# Mutating a helical minibinder against a RecX family regulator

The site on this target, a RecX family transcriptional regulator from Oenococcus oeni, poses a problem of mixed chemistry. Its largely helical surface sets aromatic and aliphatic side chains among amides, acids and bases, so a binder has to cover nonpolar patches without leaving the neighboring polar groups short of partners.

Target sequence: RLKDEKYLDDKIYAENFVRTQANLQAAGPLVISQKLKLVGIPNTDIEAALAVYETNDQMENALSLAEKYQKHYSKNSIIKQKQKINQALYTKGYDSDLIKATIDKLVFEEDNKQQLE

Starting minibinder, 66 residues: MSEAERAFLVRILRILPQIAYALDEYKEAVKESGDGDEDLDDIVDDILSFLFNQEDSIFDYIEENQ

The two are predicted to dock like this:
Amino acid sequence: RLKDEKYLDDKIYAENFVRTQANLQAAGPLVISQKLKLVGIPNTDIEAALAVYETNDQMENALSLAEKYQKHYSKNSIIKQKQKINQALYTKGYDSDLIKATIDKLVFEEDNKQQLE
Amino acid sequence: MSEAERAFLVRILRILPQIAYALDEYKEAVKESGDGDEDLDDIVDDILSFLFNQEDSIFDYIEENQ
């Protein structure tokens, strides 16, 4: 009986952790999974909880962060900005394909310079 | 760190998302109703920020002291 209550607690905790990390912290799925593993949540519960964190939601979160990082690194060259944003999103737990797609959606100053003259 | 210390910290970690979720539900309800109070919204945001900071600190401590 206590074991059944622990299993419900694991599933509920994983669901709440994913939801709050994704919605309120814009955390990526790789870091969310890593932290759940650290505290002993079974992989099946982690996978089930992350299933609702769909790629479109991940992209929306990653883009929101990337725009903030872009503002933060605005004094750097565009190449350096992209490198810094890539590393920051990687640290937040997003995979490399999603990071690349996110950075490709950003608008940089050089993309707009053709209208300056 | 001891098994008892780890179990205590993990127990705290399991509670924090429940609190954060409840506070987020409040914010969603206020957003829909339009009955928000700016002072209460600030209190809720401060609590959420504190909870996430402590959550991160506890995870870091567990990872560093395994």
């Amino acid at each position: 009986r206590l074991k059944d209550e622990k299993y419900l607690d694991d599933k509920i905790y994983a669901e709440n952790f994913v939801r709050t990390q994704a919605n309120l912290q814009a955390a990526g799925p790789l870091v969310i999974s890593q932290k759940l593993k650290l505290v002993g949540i079974p992989n099946t519960d982690i996978e089930a909880a992350l299933a609702v964190y769909e790629t479109n939601d991940q992209m929306e979160n990653a883009l929101s962060l990337a725009e903030k990082y872009q503002k933060h690194y605005s004094k750097n060259s565009i190449i350096k900005q992209k490198q810094k944003i890539n590393q920051a999103l990687y640290t937040k737990g997003y995979d490399s394909d999603l990071i690349k797609a996110t950075i490709d959606k950003l608008v940089f100053e050089e993309d707009n310079k053709q209208q300056l003259e | 760190m001891s098994e008892a210390e780890r179990a205590f910290l993990v127990r705290i970690l399991r509670i924090l998302p429940q609190i954060a979720y409840a506070l987020d539900e409040y914010k969603e309800a206020v957003k829909e109703s339009g009955d928000g109070d700016e002072d209460l919204d600030d209190i809720v945001d401060d609590i959420l920020s504190f909870l996430f900071n402590q959550e991160d600190s506890i995870f870091d401590y567990i990872e560093e002291n395994q």

The binder meets the site with two helices. Each mutant is compared with the baseline, the best design up to that point. Every structure and every effect on binding described here is computed rather than measured.

## D24F and F52L

Binder D24, on helix 1, rests against target L24, while F52, on helix 2, covers target T20, L24 and Q25. With both replaced, predicted affinity decreases, and the starting design remains the baseline.

The new phenylalanine reaches target R19, N23 and L24, but L52 no longer touches T20. Several contacts shift elsewhere too, so neither mutation can be blamed alone.

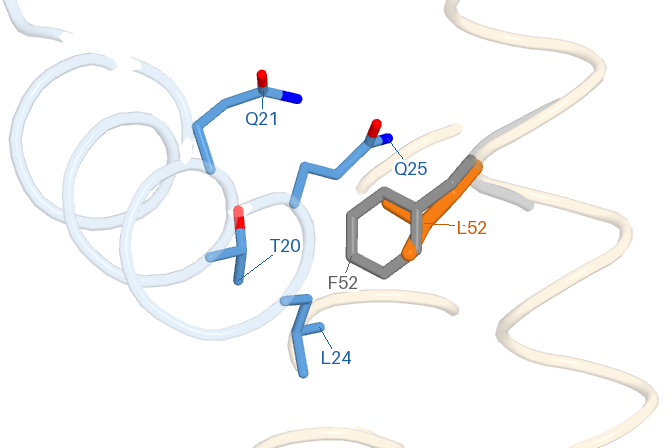
F52L beside target T20, Q21, L24 and Q25, with the old side chain in gray, the new one in orange and target residues in blue. Dashes in these pictures mark polar contacts in a single prediction; some don't hold up in repeat predictions, and the text doesn't count them.

## P17Q and E55Q

Binder P17, in helix 1, lies against target Y13, N16 and F17. E55, in helix 2, touches target F17 and hydrogen-bonds to Q21. The double mutant is expected to be a stronger binder and becomes the baseline.

Q17 keeps the proline's contacts and adds hydrogen bonds to target T20 and the backbone of N16, whereas Q55 only grazes its neighbors. The new bonds are a plausible source of the gain, and removing a proline may also steady the helix, but the two mutations are not separated here.

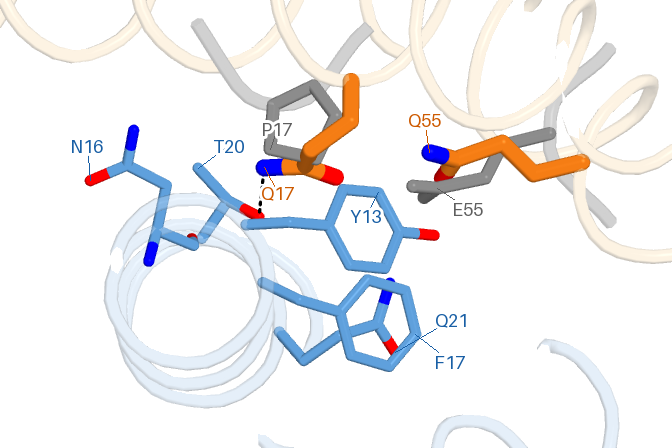
P17Q and E55Q with target Y13, N16, F17, T20 and Q21.

## D39G

Binder D39 sits in helix 2 and makes no lasting contact with the target. Glycine leaves predicted affinity essentially unchanged, and the baseline stays.

G39 makes no lasting contact either. Glycine tends to destabilize helices, but no such cost is apparent in this result.

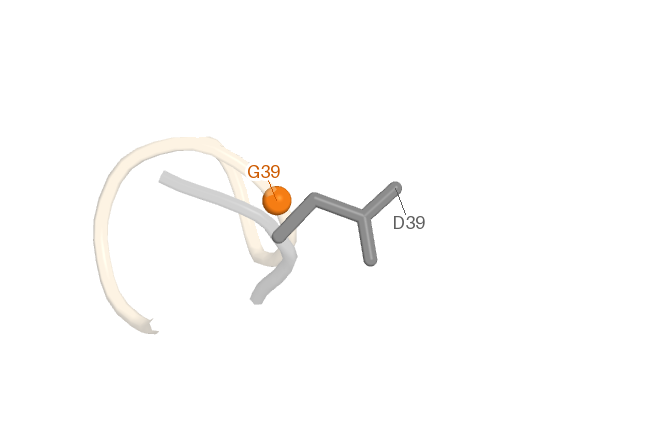
D39G, with no target residue near enough to be drawn.

## R6A and R14Q

Both arginines are on binder helix 1. R6 hydrogen-bonds to the backbone of target L38, and R14 forms a salt bridge with target D10 while leaning on Y13. Replacing them is computed to be unfavorable, so both stay.

A6 falls out of contact, and Q14 retains only Y13. Either lost polar interaction could contribute, as could the removal of two positive charges from an acidic binder.

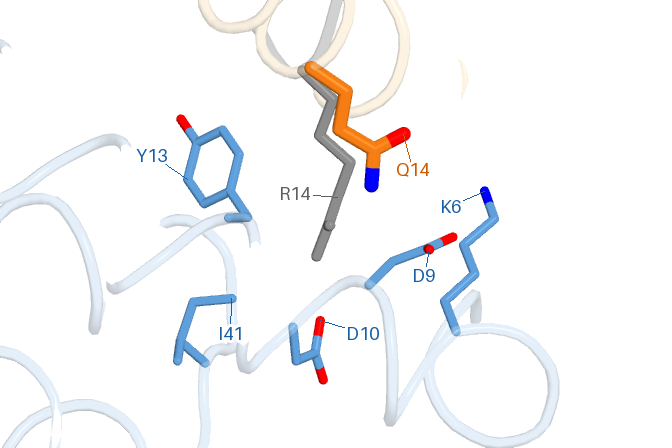
R14Q near target K6, D9, D10, Y13 and I41.

## Q17W

Binder Q17 fits against target Y13, N16 and F17, with hydrogen bonds to T20 and the N16 backbone. Predicted affinity decreases sharply with tryptophan, and the mutation is dropped.

The mutant cannot be placed on the target with confidence, so its contacts are unknown. The indole is probably too bulky for this spot and cannot reproduce the bonding of an amide.

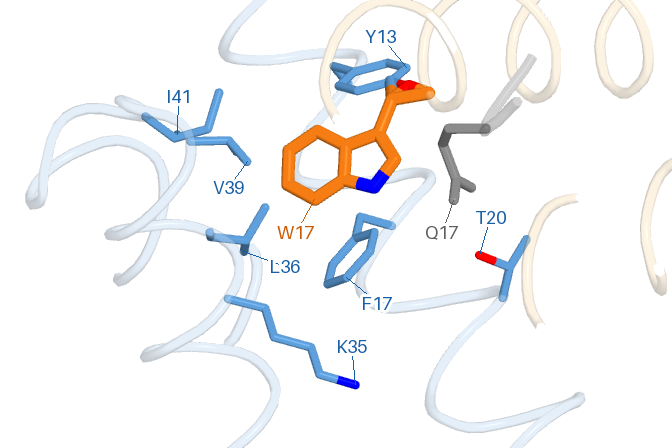
Q17W with target Y13, F17, T20, K35, L36, V39 and I41.

## F52Y

In the baseline, binder F52 lies over target L24 and Q25. The tyrosine mutant is expected to be a much weaker binder and is set aside.

Y52 touches only L24. Binder K27 and L48 lose their contacts with that leucine, and E63 loses a hydrogen bond to target Q34. The added hydroxyl may be hard to accommodate, nudging the binder out of position.

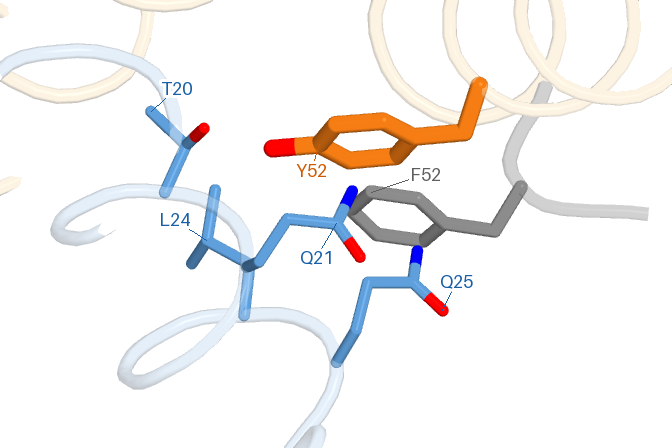
F52Y near target T20, Q21, L24 and Q25.

## R14M and K27I

On binder helix 1, R14 pairs with target D10 and touches Y13, and K27 rests on target L24. The two nonpolar replacements are computed to be about neutral, leaving the baseline in place.

M14 keeps Y13 but has no salt bridge, I27 just brushes L24, and binder A20 gains contact with target T20. The salt bridge therefore seems dispensable, at least in this combination.

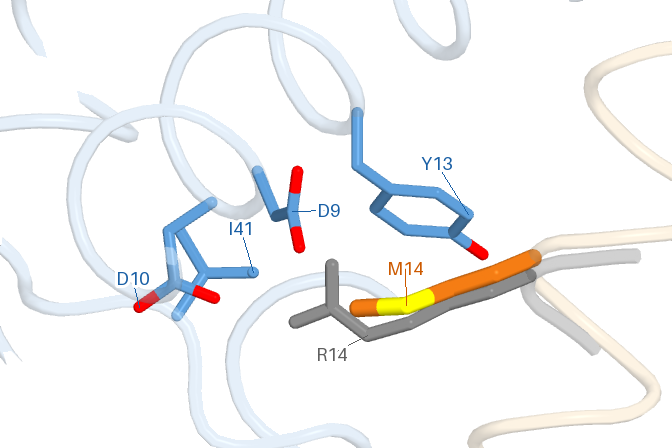
R14M with target D9, D10, Y13 and I41.

## E63D

Near the end of binder helix 2, E63 hydrogen-bonds to target Q34 and lies against L38. Shortening it makes no appreciable difference to predicted affinity, and glutamate is retained.

D63 still touches L38 but loses the bond to Q34. That bond, at the rim of the interface, probably contributes little.

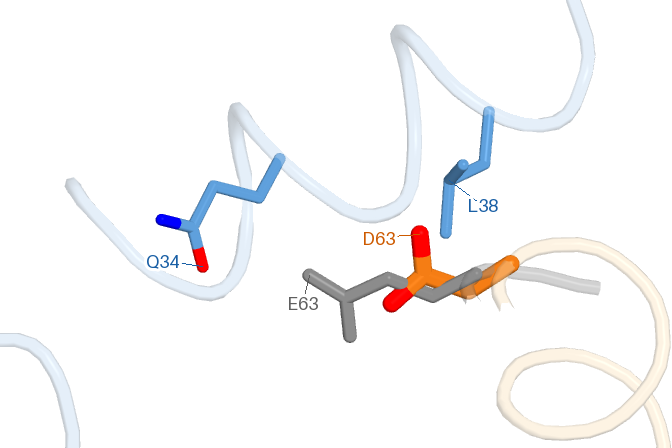
E63D beside target Q34 and L38.

## D56A

Binder D56, in helix 2, forms a salt bridge with target K35. Alanine is computed to be unfavorable and is not adopted.

A56 has no steady contact with the target, and no other contact changes. This suggests that the charge pair itself matters, perhaps because binder F59 also lies against K35 and partly shields it from water.

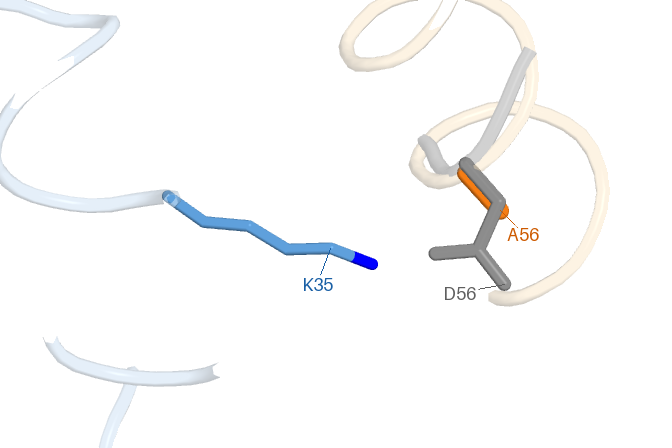
D56A and target K35.

## Q55E and E63L

Binder Q55 only skims target F17 and Q21, while E63 bonds to target Q34 and touches L38. When the original glutamate returns at 55 and leucine goes in at 63, predicted affinity decreases. The baseline holds.

E55 regains its hydrogen bond to Q21, and L63 keeps only L38. Since E63D loses the Q34 bond without a predicted penalty, suspicion falls on the charge at 55, which may be costly to desolvate near target F17. An effect of the leucine is not excluded.

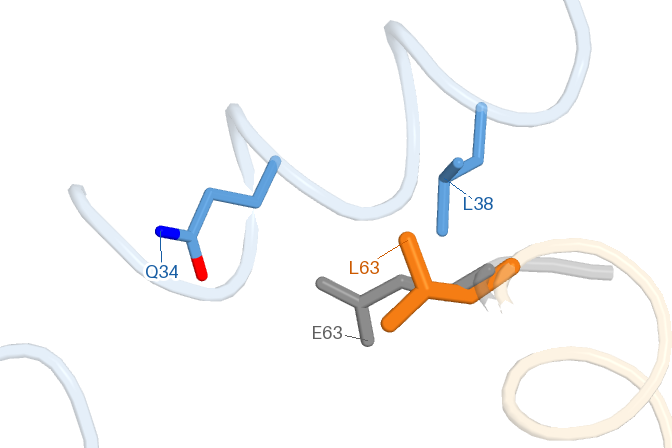
E63L next to target Q34 and L38.

## R6V and D24E

Binder R6 bonds to the backbone of target L38. D24 now forms a salt bridge with target R19 and touches T20 and L24. This mutant is expected to be a weaker binder and is not kept.

E24 preserves those interactions, packs against R19 and adds a hydrogen bond to N23, but V6 loses touch with the target. The loss at 6 may outweigh the additions, or the longer acid may itself be a poor fit.

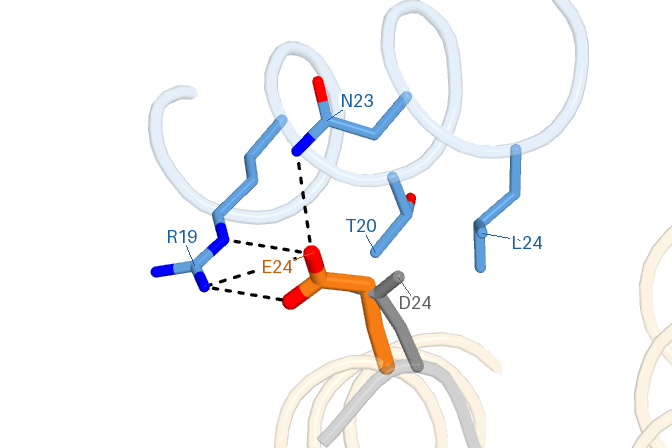
D24E among target R19, T20, N23 and L24.

## D24F

Binder D24, with its salt bridge to target R19 and its contacts with T20 and L24, is now mutated alone. Predicted affinity increases, and this mutant becomes the baseline, carrying P17Q and E55Q with it.

F24 gives up the salt bridge and lies across target T20, N23 and L24. Covering this patch with a ring is apparently worth more than an exposed charge pair. The earlier decrease with D24F and F52L may thus stem from the leucine, although that mutant also lacks the glutamines at 17 and 55.

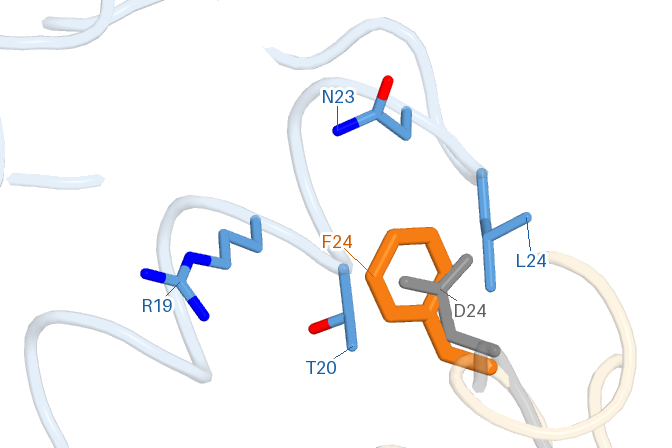
D24F with target R19, T20, N23 and L24.

## F52M

Binder F52 spans target T20, L24 and Q25 in this baseline. With methionine, predicted affinity stays about level, and phenylalanine remains.

M52 reaches the same residues, though binder Y21 slips off target T20 and K27 off L24. The position seems to need nonpolar reach more than aromaticity, which would fit both the shorter leucine missing T20 and the poor result for tyrosine.

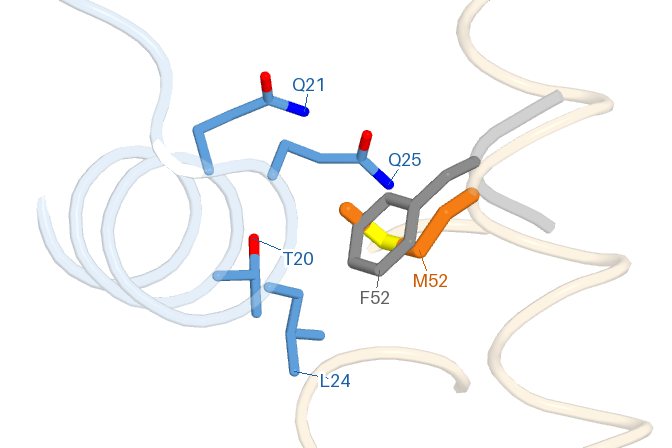
F52M against target T20, Q21, L24 and Q25.

## Q17M

Binder Q17 touches target Y13 and F17 and hydrogen-bonds to T20 and the N16 backbone. Methionine is computed to be unfavorable, so glutamine stays.

M17 lies against Y13, N16 and F17 but makes neither bond. Binder Y21 also loses target T20, and F59 loses L38. Because methionine is close to glutamine in size, the result points to the amide's hydrogen bonds as the useful feature.

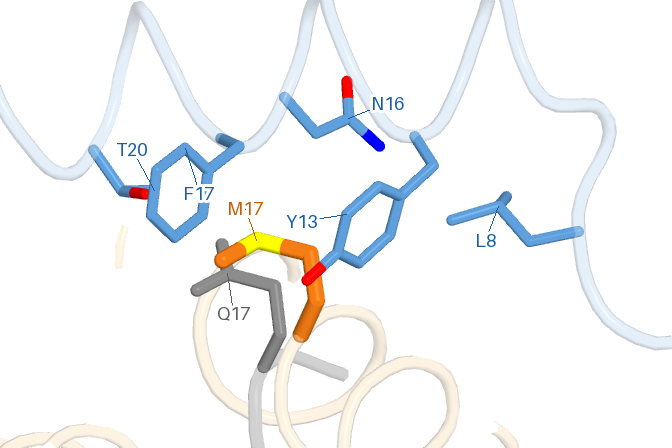
Q17M with target L8, Y13, N16, F17 and T20.

## I12V and E25L

Binder I12 and E25 are both in helix 1, and neither stays in contact with the target. Mutating them has no clear effect on predicted affinity, and the baseline is unchanged.

V12 and L25 likewise stay clear of the interface, which probably explains the indifference.

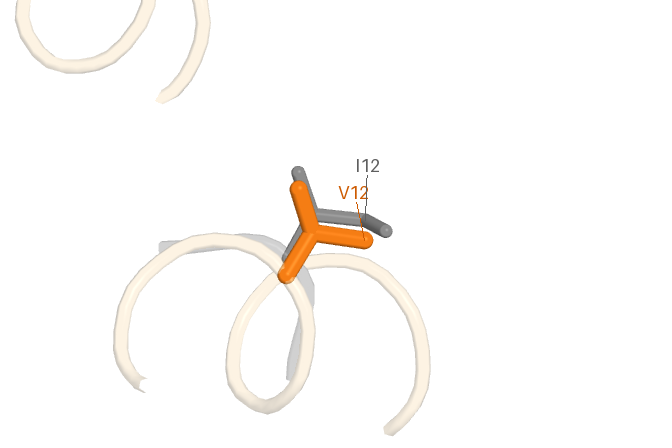
I12V, with no target residue close enough to appear.

## R6K and E63K

Binder R6 bonds to the backbone of target L38, and E63 rests against the same leucine. The double lysine mutant is expected to bind about as well as the baseline, which it does not replace.

K6 preserves the backbone bond, while K63 only brushes target Q34 and L38. Lysine appears able to stand in for arginine at 6, and position 63 tolerates a charge reversal in this pairing.

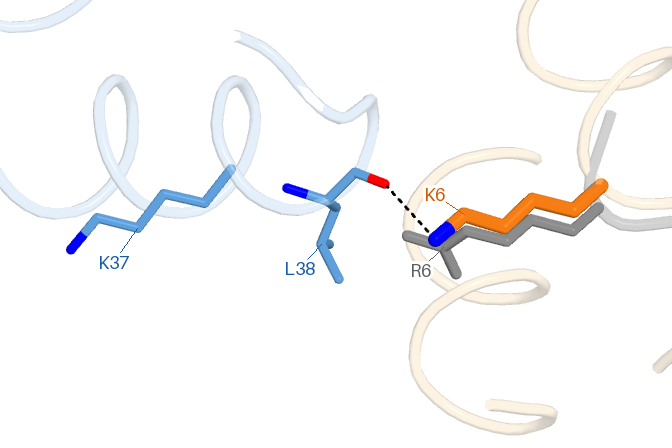
R6K near target K37 and L38.

## Y21Q and F24I

On binder helix 1, Y21 covers target N16, R19 and T20 and hydrogen-bonds to R19. One turn along, F24 covers target T20, N23 and L24. Replacing both rings is computed to be strongly unfavorable, and both are kept.

Glutamine at binder position 21 touches only N16, and I24 misses N23. Binder K27 and L48 also come away from target L24. The smaller side chains probably leave too much of this target helix uncovered, though their shares of the loss are unknown.

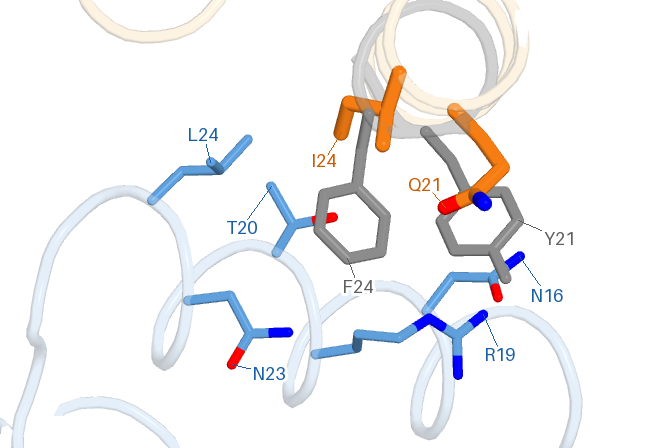
Y21Q and F24I with target N16, R19, T20, N23 and L24.

## F59W

Binder F59, in helix 2, sits among target F17, K35, L38 and V39. Tryptophan brings a large decrease in predicted affinity and is rejected.

W59 gains a hydrogen bond to the K35 backbone and keeps its other neighbors except V39. The larger ring probably cannot seat as deeply in this mostly nonpolar hollow, and the new bond does not compensate.

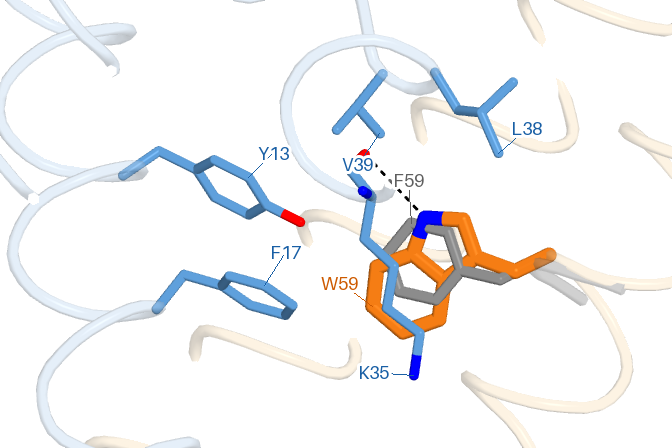
F59W among target Y13, F17, K35, L38 and V39.

## V10F

Binder V10, in helix 1, touches target V39. Phenylalanine is computed to be roughly neutral, so valine stays.

F10 also touches only V39, and binder R6 loses its bond to the L38 backbone. The extra bulk may offset that loss, or the bond may matter little.

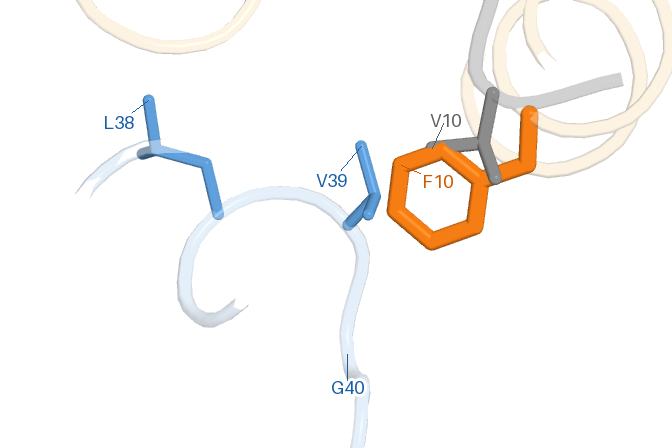
V10F beside target L38, V39 and G40.

## The design with P17Q, D24F and E55Q

The best design overall carries these three mutations. It is expected to be a much stronger binder than the starting design, and its interface is modelled with confidence.

Final sequence: MSEAERAFLVRILRILQQIAYALFEYKEAVKESGDGDEDLDDIVDDILSFLFNQQDSIFDYIEENQ

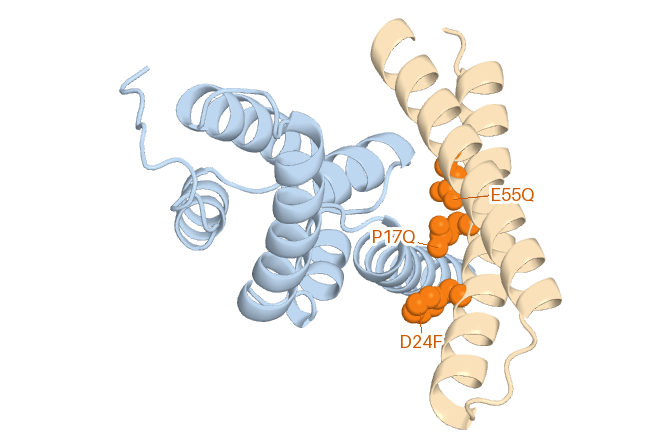
The whole final complex, with the target in pale blue, the binder in pale orange and the side chains that differ from the start as orange spheres.

## What the target wants from a binder

On binder helix 1, the predictions favor glutamine at 17, where it hydrogen-bonds to target T20 and the N16 backbone, and phenylalanine at 24, over target T20, N23 and L24. Tyrosine at 21 is worth retaining alongside it, though it is tested only together with 24.

On helix 2, they favor phenylalanine or methionine at 52, aspartate at 56 opposite target K35, and phenylalanine at 59 among target F17, K35, L38 and V39. Glutamine at 55 and a basic residue at 6 have weaker support, drawn from paired mutations. Binder positions 10, 14, 27 and 63 appear more tolerant, as do 12, 25 and 39 away from the interface.

The changes to avoid, according to the predictions, are tryptophan at 17 or 59, methionine at 17, tyrosine at 52, removal of the acid at 56, and loss of the rings at 21 and 24 together. An added hydrogen bond is no guarantee of higher predicted affinity; the side chain also has to fit.